# A nanobody against a Klebsiella zinc-binding dehydrogenase

The target is a zinc-binding dehydrogenase from Klebsiella pneumoniae, possibly a single domain of it, and the binder is a 118-residue nanobody. All structures and binding effects here come from computation rather than measurement.

Target sequence: LVAHKPRTLGNASTAALPLTAITAWELLFHRLGVEEGGNAGDTLLIVGAAGGVGSILTQLASKLTAMTVIGTASRPESQQWVREAGAHHVIDHSKPLADELARIGITSVTHVASLTNT

Starting nanobody: QVQLVESGGGLVQPGGSLRLSCVDSRSISSSGIRNWYRQAPGKERELVAALIAGVLAFYADSVKGRFTISRDNAKNTVYLQMRDLKPEDTAVYYCNLITFRDPSGSPWGQGTQVTVSS

Structure prediction before any mutation:
Amino acid sequence: LVAHKPRTLGNASTAALPLTAITAWELLFHRLGVEEGGNAGDTLLIVGAAGGVGSILTQLASKLTAMTVIGTASRPESQQWVREAGAHHVIDHSKPLADELARIGITSVTHVASLTNT
Amino acid sequence: QVQLVESGGGLVQPGGSLRLSCVDSRSISSSGIRNWYRQAPGKERELVAALIAGVLAFYADSVKGRFTISRDNAKNTVYLQMRDLKPEDTAVYYCNLITFRDPSGSPWGQGTQVTVSS
Repeated sequence: LVAHKPRTLGNASTAALPLTAITAWELLFHRLGVEEGGNAGDTLLIVGAAGGVGSILTQLASKLTAMTVIGTASRPESQQWVREAGAHHVIDHSKPLADELARIGITSVTHVASLTNT
Repeated sequence: QVQLVESGGGLVQPGGSLRLSCVDSRSISSSGIRNWYRQAPGKERELVAALIAGVLAFYADSVKGRFTISRDNAKNTVYLQMRDLKPEDTAVYYCNLITFRDPSGSPWGQGTQVTVSS
């Protein structure tokens, strides 16, 4: 299992990887209060799942919890990346999220991580 | 105090293999980031591999496919298995631990020298 980095961010961004990973870990286990190995029946929506933090968060949630993981991305290559990172479902955040959740049969979401910076 | 000890280095011919060890006198936790860095003469220390939360491995492009990071919790040890070694892998190799509570990381040890030469 390997986390890929963008080639354009080469070795200059490698020093930031530990901080990006700590951010994702803190979001999942501290801010969202998710239990390692737990939360069966819960659903996590990760808005902006193709980014640096988002891809690590998706992998952590998929590997360390029993949650259903839904990631969002708007472009086909990013959507494929989110699936490869371990999301159980991928939806398009350029469309209304409620419509996208309905399309995949999801009626409620128990946890949300919003990674789009506003 | 953190006590990380690197070992397993040596002199090896090109194409050879070595397994480096990083022993933590306390216990290995799944909650941190275990890193291997290397520093060649006249160069800056660079990240080689990271094991994030015990489950996600990241590798520098220069070693991808040849190096594998892993852990053995029973021995409080993180390994760097190096295969198909090349002269450019010659360096002093260091490990450290980065956690949420200590994001600046453990102090650097003496490291273990790897020399790849005919």

The site is mostly helical. One stretch of the target presents Leu17, Pro18, Ala21, Ile22 and Trp25, and another presents Gln59, Leu60, Lys63 and Leu64. The nanobody meets them with its three binding loops, CDR1 to CDR3, and part of its framework. Every mutation is made in the nanobody, and each variant is compared with its parent, the best design so far.

## Serines 30 and 31 to arginine

In CDR1, Ser31 rests against target Trp25, while Ser30 has no stable partner. Both become arginine, and the predicted effect on binding is favorable.

Arg31 keeps the Trp25 contact, Arg30 remains free, and binder Phe100 takes over from Ile98 against target Ile22. A longer side chain may cover the tryptophan ring better, but neither mutation can be credited alone. Both are carried forward.

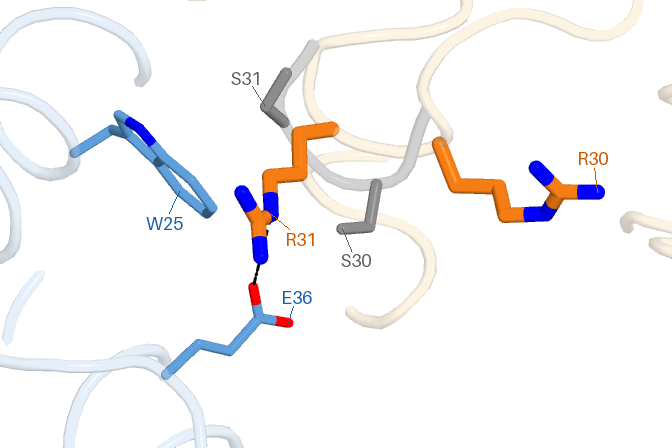
Serines 30 and 31 to arginine near target Trp25 and Glu36, with old side chains gray, new ones orange and target residues blue. Dashes in these pictures mark polar contacts in a single prediction; some don't hold up in repeat predictions, and the text doesn't count them.

## Phenylalanine 100 to methionine

Phe100 in CDR3 lies against target Ile22 and Trp25. Here methionine sharply lowers predicted binding.

The variant cannot be placed reliably on the target. Methionine is also hydrophobic, so the loss suggests that the shape of the flat, rigid ring matters.

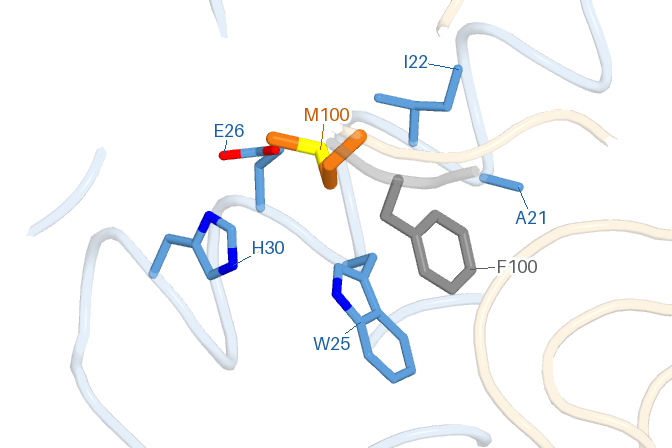
Phenylalanine 100 to methionine, overlaid on the parent's pose, with target Ile22 and Trp25.

## Arginine 31 to lysine

The parent's Arg31 leans on target Trp25. The lysine form is predicted to perform on a par with the parent.

Lys31 meets the same ring, and its long, positively charged side chain probably serves much as arginine does. Arginine is retained.

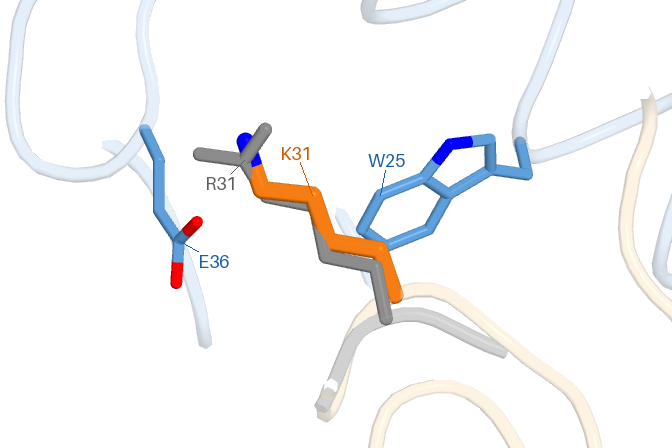
Arginine 31 to lysine beside target Trp25 and Glu36.

## Valine 55 to serine

Val55 in CDR2 contacts target Lys63 and Leu64. For the serine variant, the computed result is a large loss of binding relative to the parent.

No dependable pose emerges. A small hydroxyl side chain is probably a poor substitute for valine against leucine and the hydrocarbon stem of lysine.

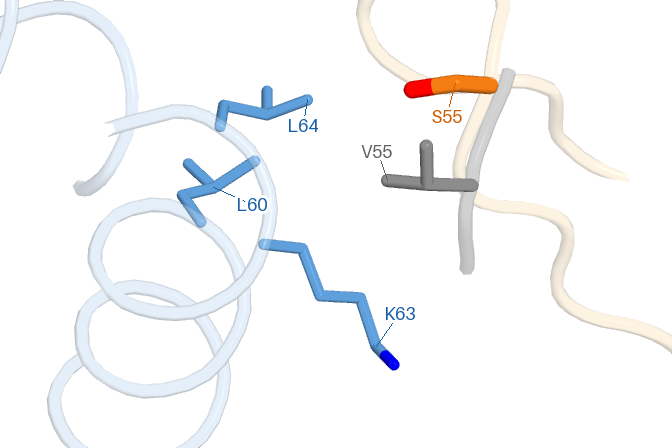
Valine 55 to serine with target Leu60, Lys63 and Leu64.

## Leucine 56 to glutamate and isoleucine 98 to phenylalanine

Leu56 in CDR2 sits among target Gln59, Leu60 and Lys63, and Ile98 in CDR3 touches target Pro18. Judged against the parent, glutamate and phenylalanine at these positions confer greatly diminished predicted binding.

The arrangement of the complex is uncertain. Burying a charge beside target Leu60 could be costly, as could crowding Pro18 with a ring, but the effects are not separated.

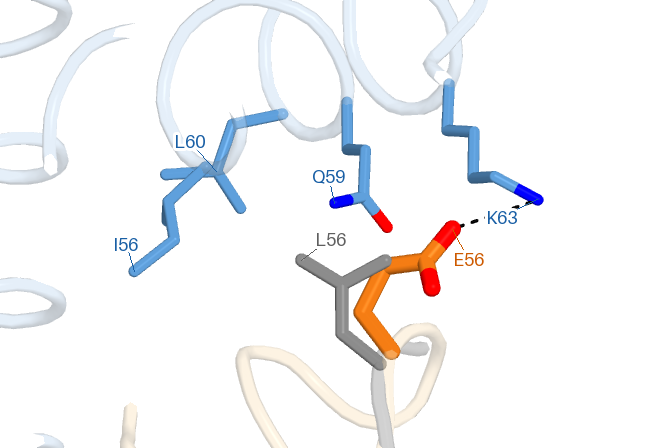
Leucine 56 to glutamate among target Ile56, Gln59, Leu60 and Lys63.

## Arginine 31 to threonine

Threonine replaces the CDR1 arginine that lies on target Trp25, and the prediction for binding is unfavorable.

The new contacts cannot be assigned with confidence. A short, branched side chain may cover the ring less well than arginine or lysine.

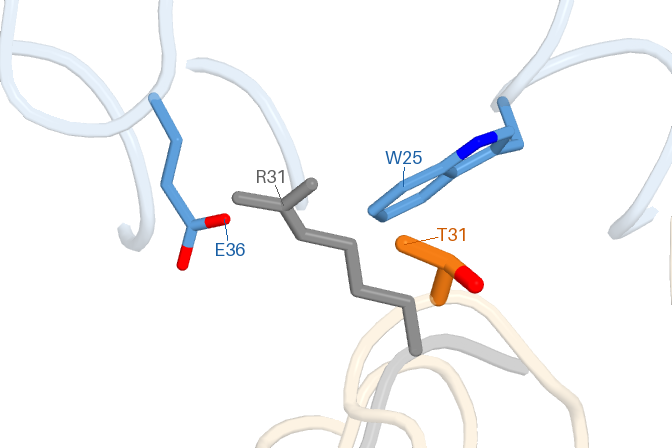
Arginine 31 to threonine near target Trp25 and Glu36.

## Phenylalanine 100 to isoleucine

Binder Phe100 spans target Ile22 and Trp25. Here isoleucine lowers modelled binding by a wide margin.

As with methionine, there is no trustworthy pose. Two unlike aliphatic replacements now suggest that hydrophobicity alone is insufficient at this position.

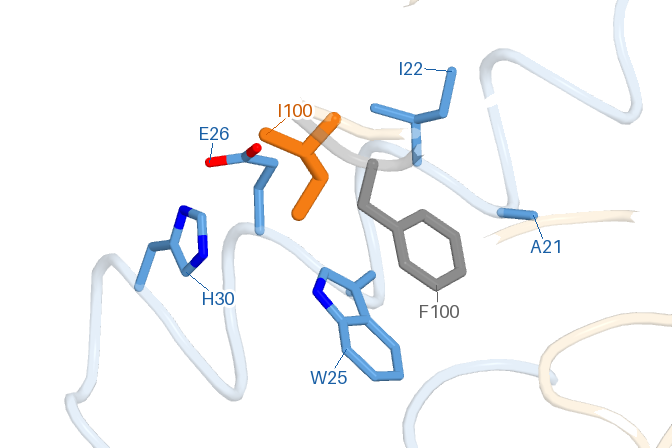
Phenylalanine 100 to isoleucine, overlaid on the parent's pose, with target Ile22 and Trp25.

## Alanine 50 and phenylalanine 100 to isoleucine

Ala50 in CDR2 only grazes target Leu17, while Phe100 meets target Ile22 and Trp25. The form with isoleucine at both positions is predicted to perform worse than the parent.

The loss is smaller than with Ile100 alone, so Ile50 may compensate in part, perhaps by reaching toward Leu17. No reliable pose is available to support that explanation.

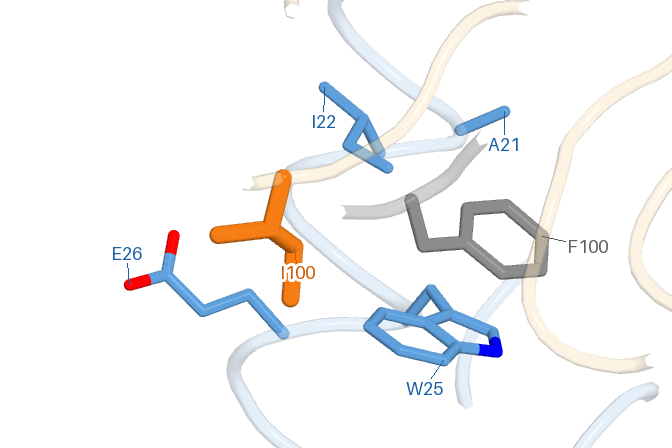
Phenylalanine 100 to isoleucine near target Ala21, Ile22, Trp25 and Glu26.

## Glycine 54 to asparagine

Gly54 in CDR2 makes no lasting contact with the target. For the asparagine variant, the computed result is a gain in binding over the parent.

Asn54 also lacks a steady partner, but nearby binder Ile52 gains a contact with target Leu17. Replacing a flexible glycine may settle the loop and so help indirectly. This variant becomes the parent.

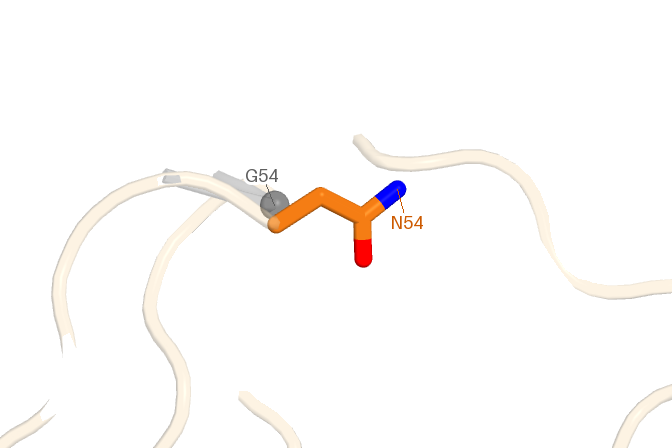
Glycine 54 to asparagine, with no target residue close enough to be drawn.

## Phenylalanine 100 to tryptophan

Phe100 still contacts target Ile22 and Trp25 in the new parent. Judged against that design, tryptophan confers much weaker predicted binding.

Trp100 keeps both partners, and framework Leu47 adds a contact with target Pro18, so the contacts do not explain the loss. The larger ring system may fit less comfortably.

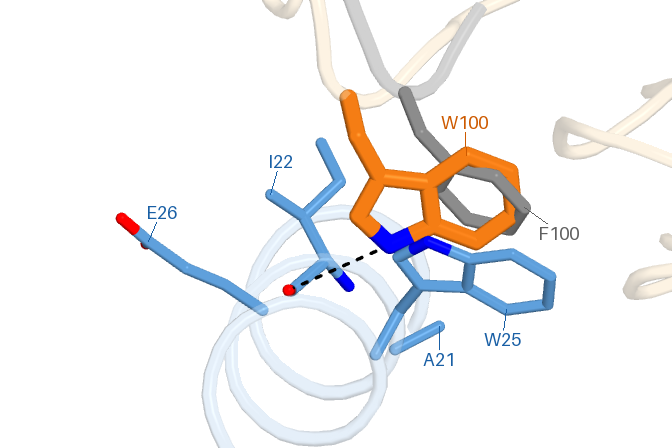
Phenylalanine 100 to tryptophan with target Ala21, Ile22, Trp25 and Glu26.

## Alanine 53 and leucine 56 to tyrosine

In CDR2, Ala53 touches target Trp25, and Leu56 meets target Gln59, Leu60 and Lys63. Both become tyrosine, and the predicted effect on binding is strongly unfavorable.

The variant has no well-defined placement. Either ring might overfill a space suited to a smaller nonpolar group.

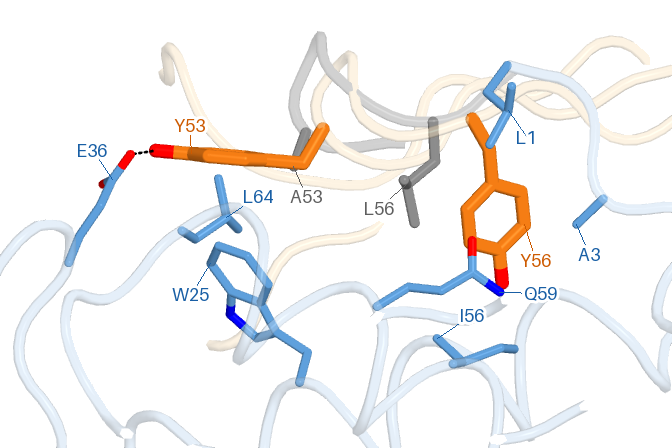
Alanine 53 and leucine 56 to tyrosine, with target residues including Trp25, Gln59 and Leu64.

## Arginine 30 to glycine and arginine 31 to valine

In the current parent, Arg31 forms a salt bridge with Glu36 in a target loop, while Arg30 has no regular partner. Here glycine at 30 and valine at 31 greatly lower predicted binding.

The pose is unresolved. Removing both arginines leaves neither position able to pair with Glu36, a plausible cause of the loss.

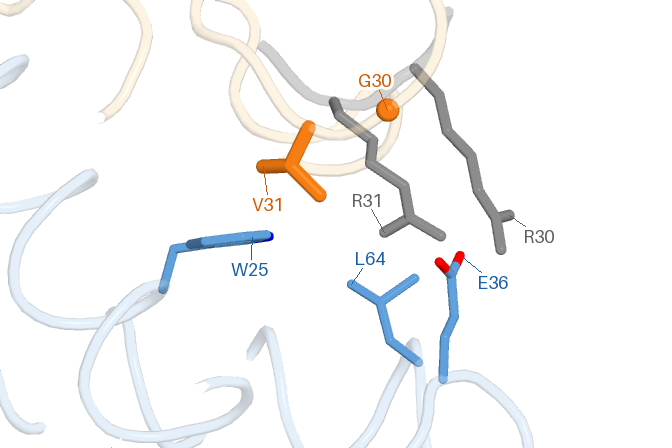
Arginine 30 to glycine and arginine 31 to valine near target Trp25, Glu36 and Leu64.

## Arginine 31 to aspartate and isoleucine 33 to methionine

Arg31 pairs with target Glu36, and Ile33, also in CDR1, covers target Pro18 and Ala21. The form with Asp31 and Met33 is expected to bind about as well as the parent.

Asp31 only brushes target Trp25, and Met33 lies on target Leu17 and Pro18. Binder Arg30 now reaches target Glu36 and Leu64, and Phe100 adds target Ala21. These contacts may offset the lost salt bridge, which would explain why a charge reversal is tolerated. Neither mutation is kept.

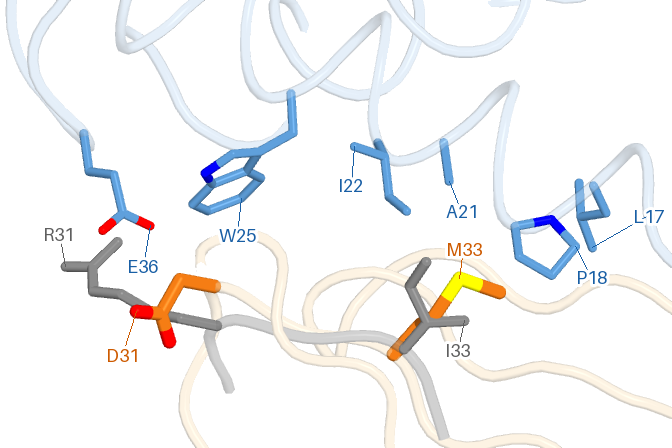
Arginine 31 to aspartate and isoleucine 33 to methionine with target Leu17, Pro18, Trp25 and Glu36.

## Valine 55 to tyrosine and isoleucine 98 to leucine

Val55 rests on target Lys63 and Leu64, and Ile98 on target Pro18. For the variant with Tyr55 and Leu98, the computed result is a large loss of binding.

No convincing pose is found. Tyrosine may be too bulky, or leucine's different branching may suit Pro18 poorly, and the pair does not distinguish these possibilities.

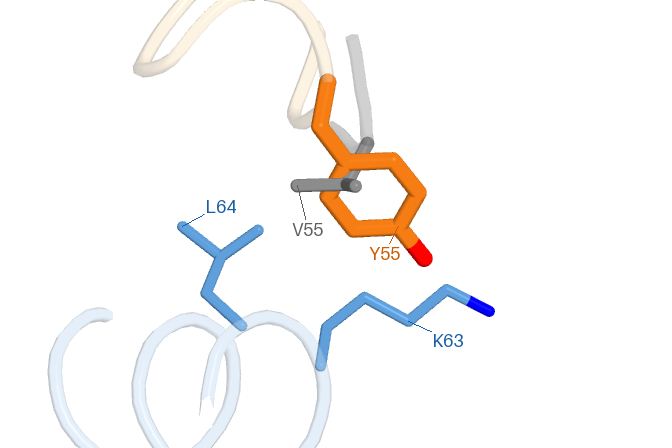
Valine 55 to tyrosine beside target Lys63 and Leu64.

## Arginine 31 to serine

Arg31, the salt-bridge partner of target Glu36, reverts to the original serine. Judged against the parent, this confers greatly diminished predicted binding.

Ser31 touches target Trp25, but the bridge is gone and binder Ile52 loses target Leu17. The reversion isolates a contribution from Arg31, probably through its reach and charge. The compensating contacts of the Asp31 and Met33 variant do not appear.

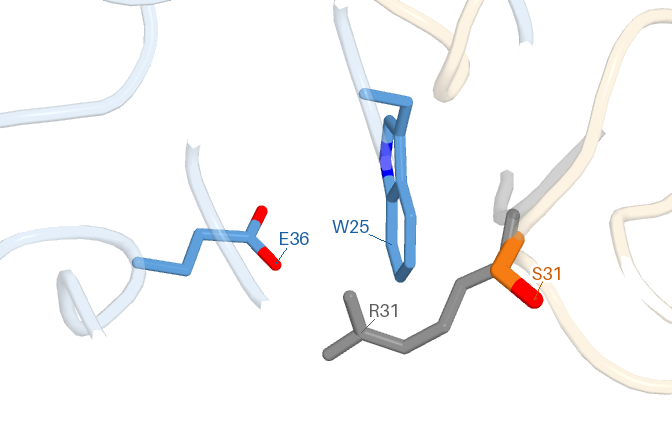
Arginine 31 to serine with target Trp25 and Glu36.

## Leucine 56 to phenylalanine

Leu56 nestles against target Gln59, Leu60 and Lys63. With phenylalanine in its place, the binding prediction is strongly unfavorable.

The new contacts are uncertain. Because this single mutation preserves nonpolar character, leucine's size and shape probably matter, in keeping with the variants that carry glutamate or tyrosine here.

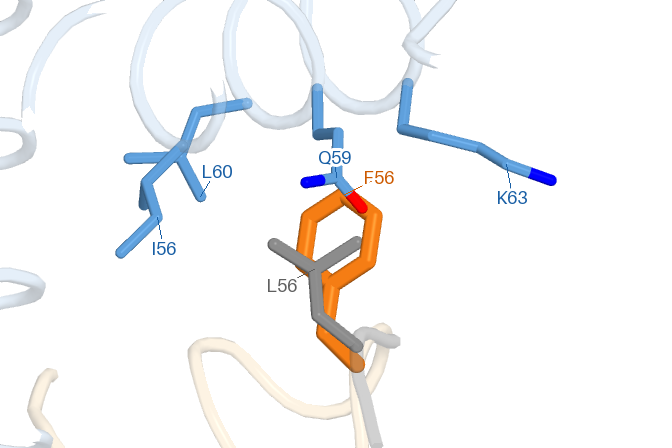
Leucine 56 to phenylalanine among target Ile56, Gln59, Leu60 and Lys63.

## Alanine 50 to arginine

Ala50 makes only glancing contact with target Leu17. Here arginine steeply lowers computed binding.

The variant finds no secure pose. Since isoleucine seems tolerated at this position, charge or length beside a nonpolar surface is a likelier cause than any increase in size.

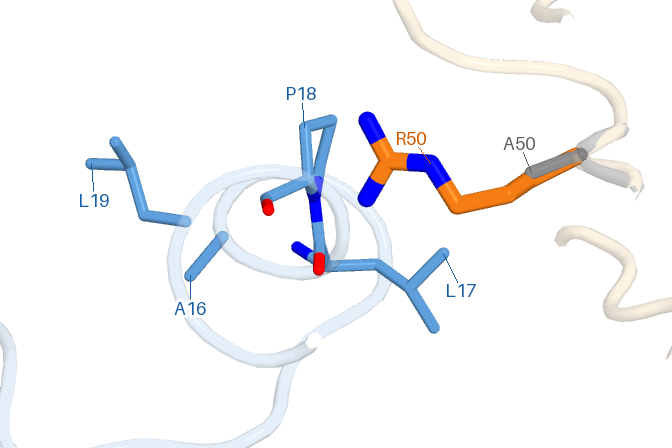
Alanine 50 to arginine, overlaid on the parent's pose, with target Ala16, Leu17, Pro18 and Leu19.

## Isoleucine 33 to methionine and isoleucine 52 to phenylalanine

Ile33 contacts target Pro18 and Ala21, and Ile52 in CDR2 contacts target Leu17 and Ala21. The form with Met33 and Phe52 is predicted to perform worse than the parent.

Met33 meets target Leu17 and Pro18, while Phe52 reaches target Ala21, Ile22, Trp25 and Leu60. The nanobody shifts, however, separating its Arg31 from target Glu36 and its Phe100 from target Trp25. The new ring may win its contacts at the expense of more useful ones, though it is not tested alone.

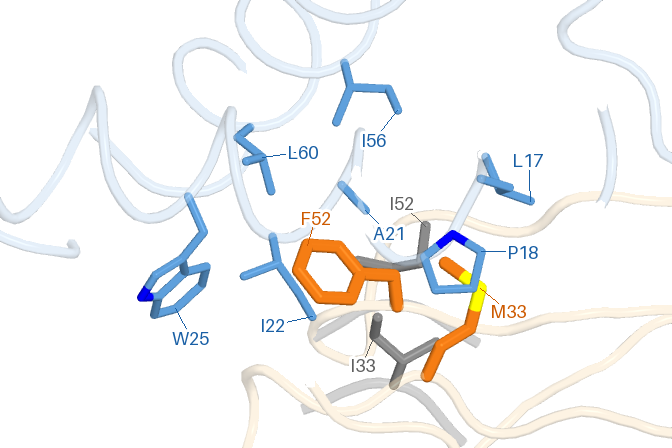
Isoleucine 33 to methionine and isoleucine 52 to phenylalanine with target Leu17, Pro18, Ala21, Trp25 and Leu60.

## Glycine 105 to asparagine

Gly105 in CDR3 has no persistent target contact. For the asparagine variant, the predicted result is a gain in binding over the parent.

Asn105 makes no steady contact either, but binder Pro103 now rests on target Ile22. As at position 54, replacing glycine may favor a loop shape that presents a neighbor better. The mutation is kept.

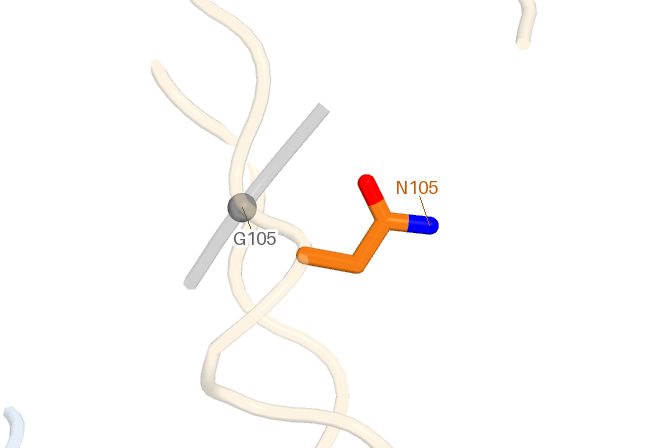
Glycine 105 to asparagine, with no target residue near enough to be shown.

## The resulting design

The best design overall combines serines 30 and 31 to arginine with glycines 54 and 105 to asparagine.

Final sequence: QVQLVESGGGLVQPGGSLRLSCVDSRSISRRGIRNWYRQAPGKERELVAALIANVLAFYADSVKGRFTISRDNAKNTVYLQMRDLKPEDTAVYYCNLITFRDPSNSPWGQGTQVTVSS

It is predicted to bind far better than the starting nanobody, and its interface is modelled with moderate confidence. Both arginines form salt bridges with target Glu36, with Arg30 also lying against target Leu64 and Arg31 against target Trp25.

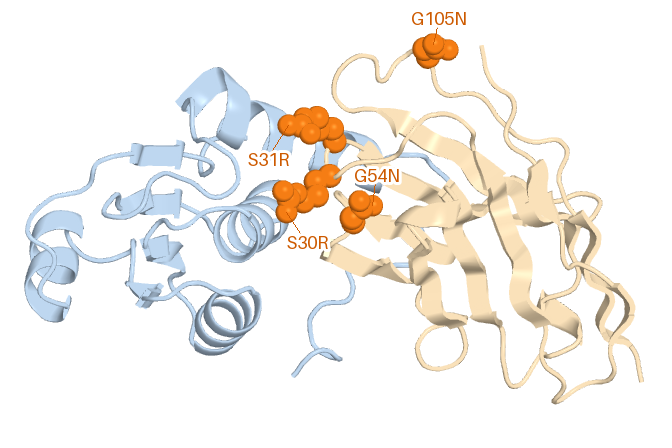
The whole final complex, with the target pale blue, the binder pale orange and side chains that differ from the start as orange spheres.

## What this target wants from a binder

The predictions favor a closely fitted nonpolar core. Binder position 100 prefers phenylalanine against target Ile22 and Trp25, position 55 a compact valine against target Lys63 and Leu64, and position 56 leucine against target Gln59, Leu60 and Lys63. Binder Ile33, Ile52, Ala53 and Ile98 extend this surface but are changed only in pairs, and framework Leu47 and Phe58, both on target Leu17, are untested.

Beside that core, the predictions favor long, positive CDR1 side chains near target Trp25 and Glu36, particularly at position 31, although rearranged contacts can apparently compensate. They also favor asparagine over glycine at 54 and 105, where the benefit seems indirect.

They argue against serine at 55, arginine at 50, aromatic rings at 56, shortening position 31 to serine or threonine on its own, and exchanging Phe100 for either an aliphatic chain or a larger ring.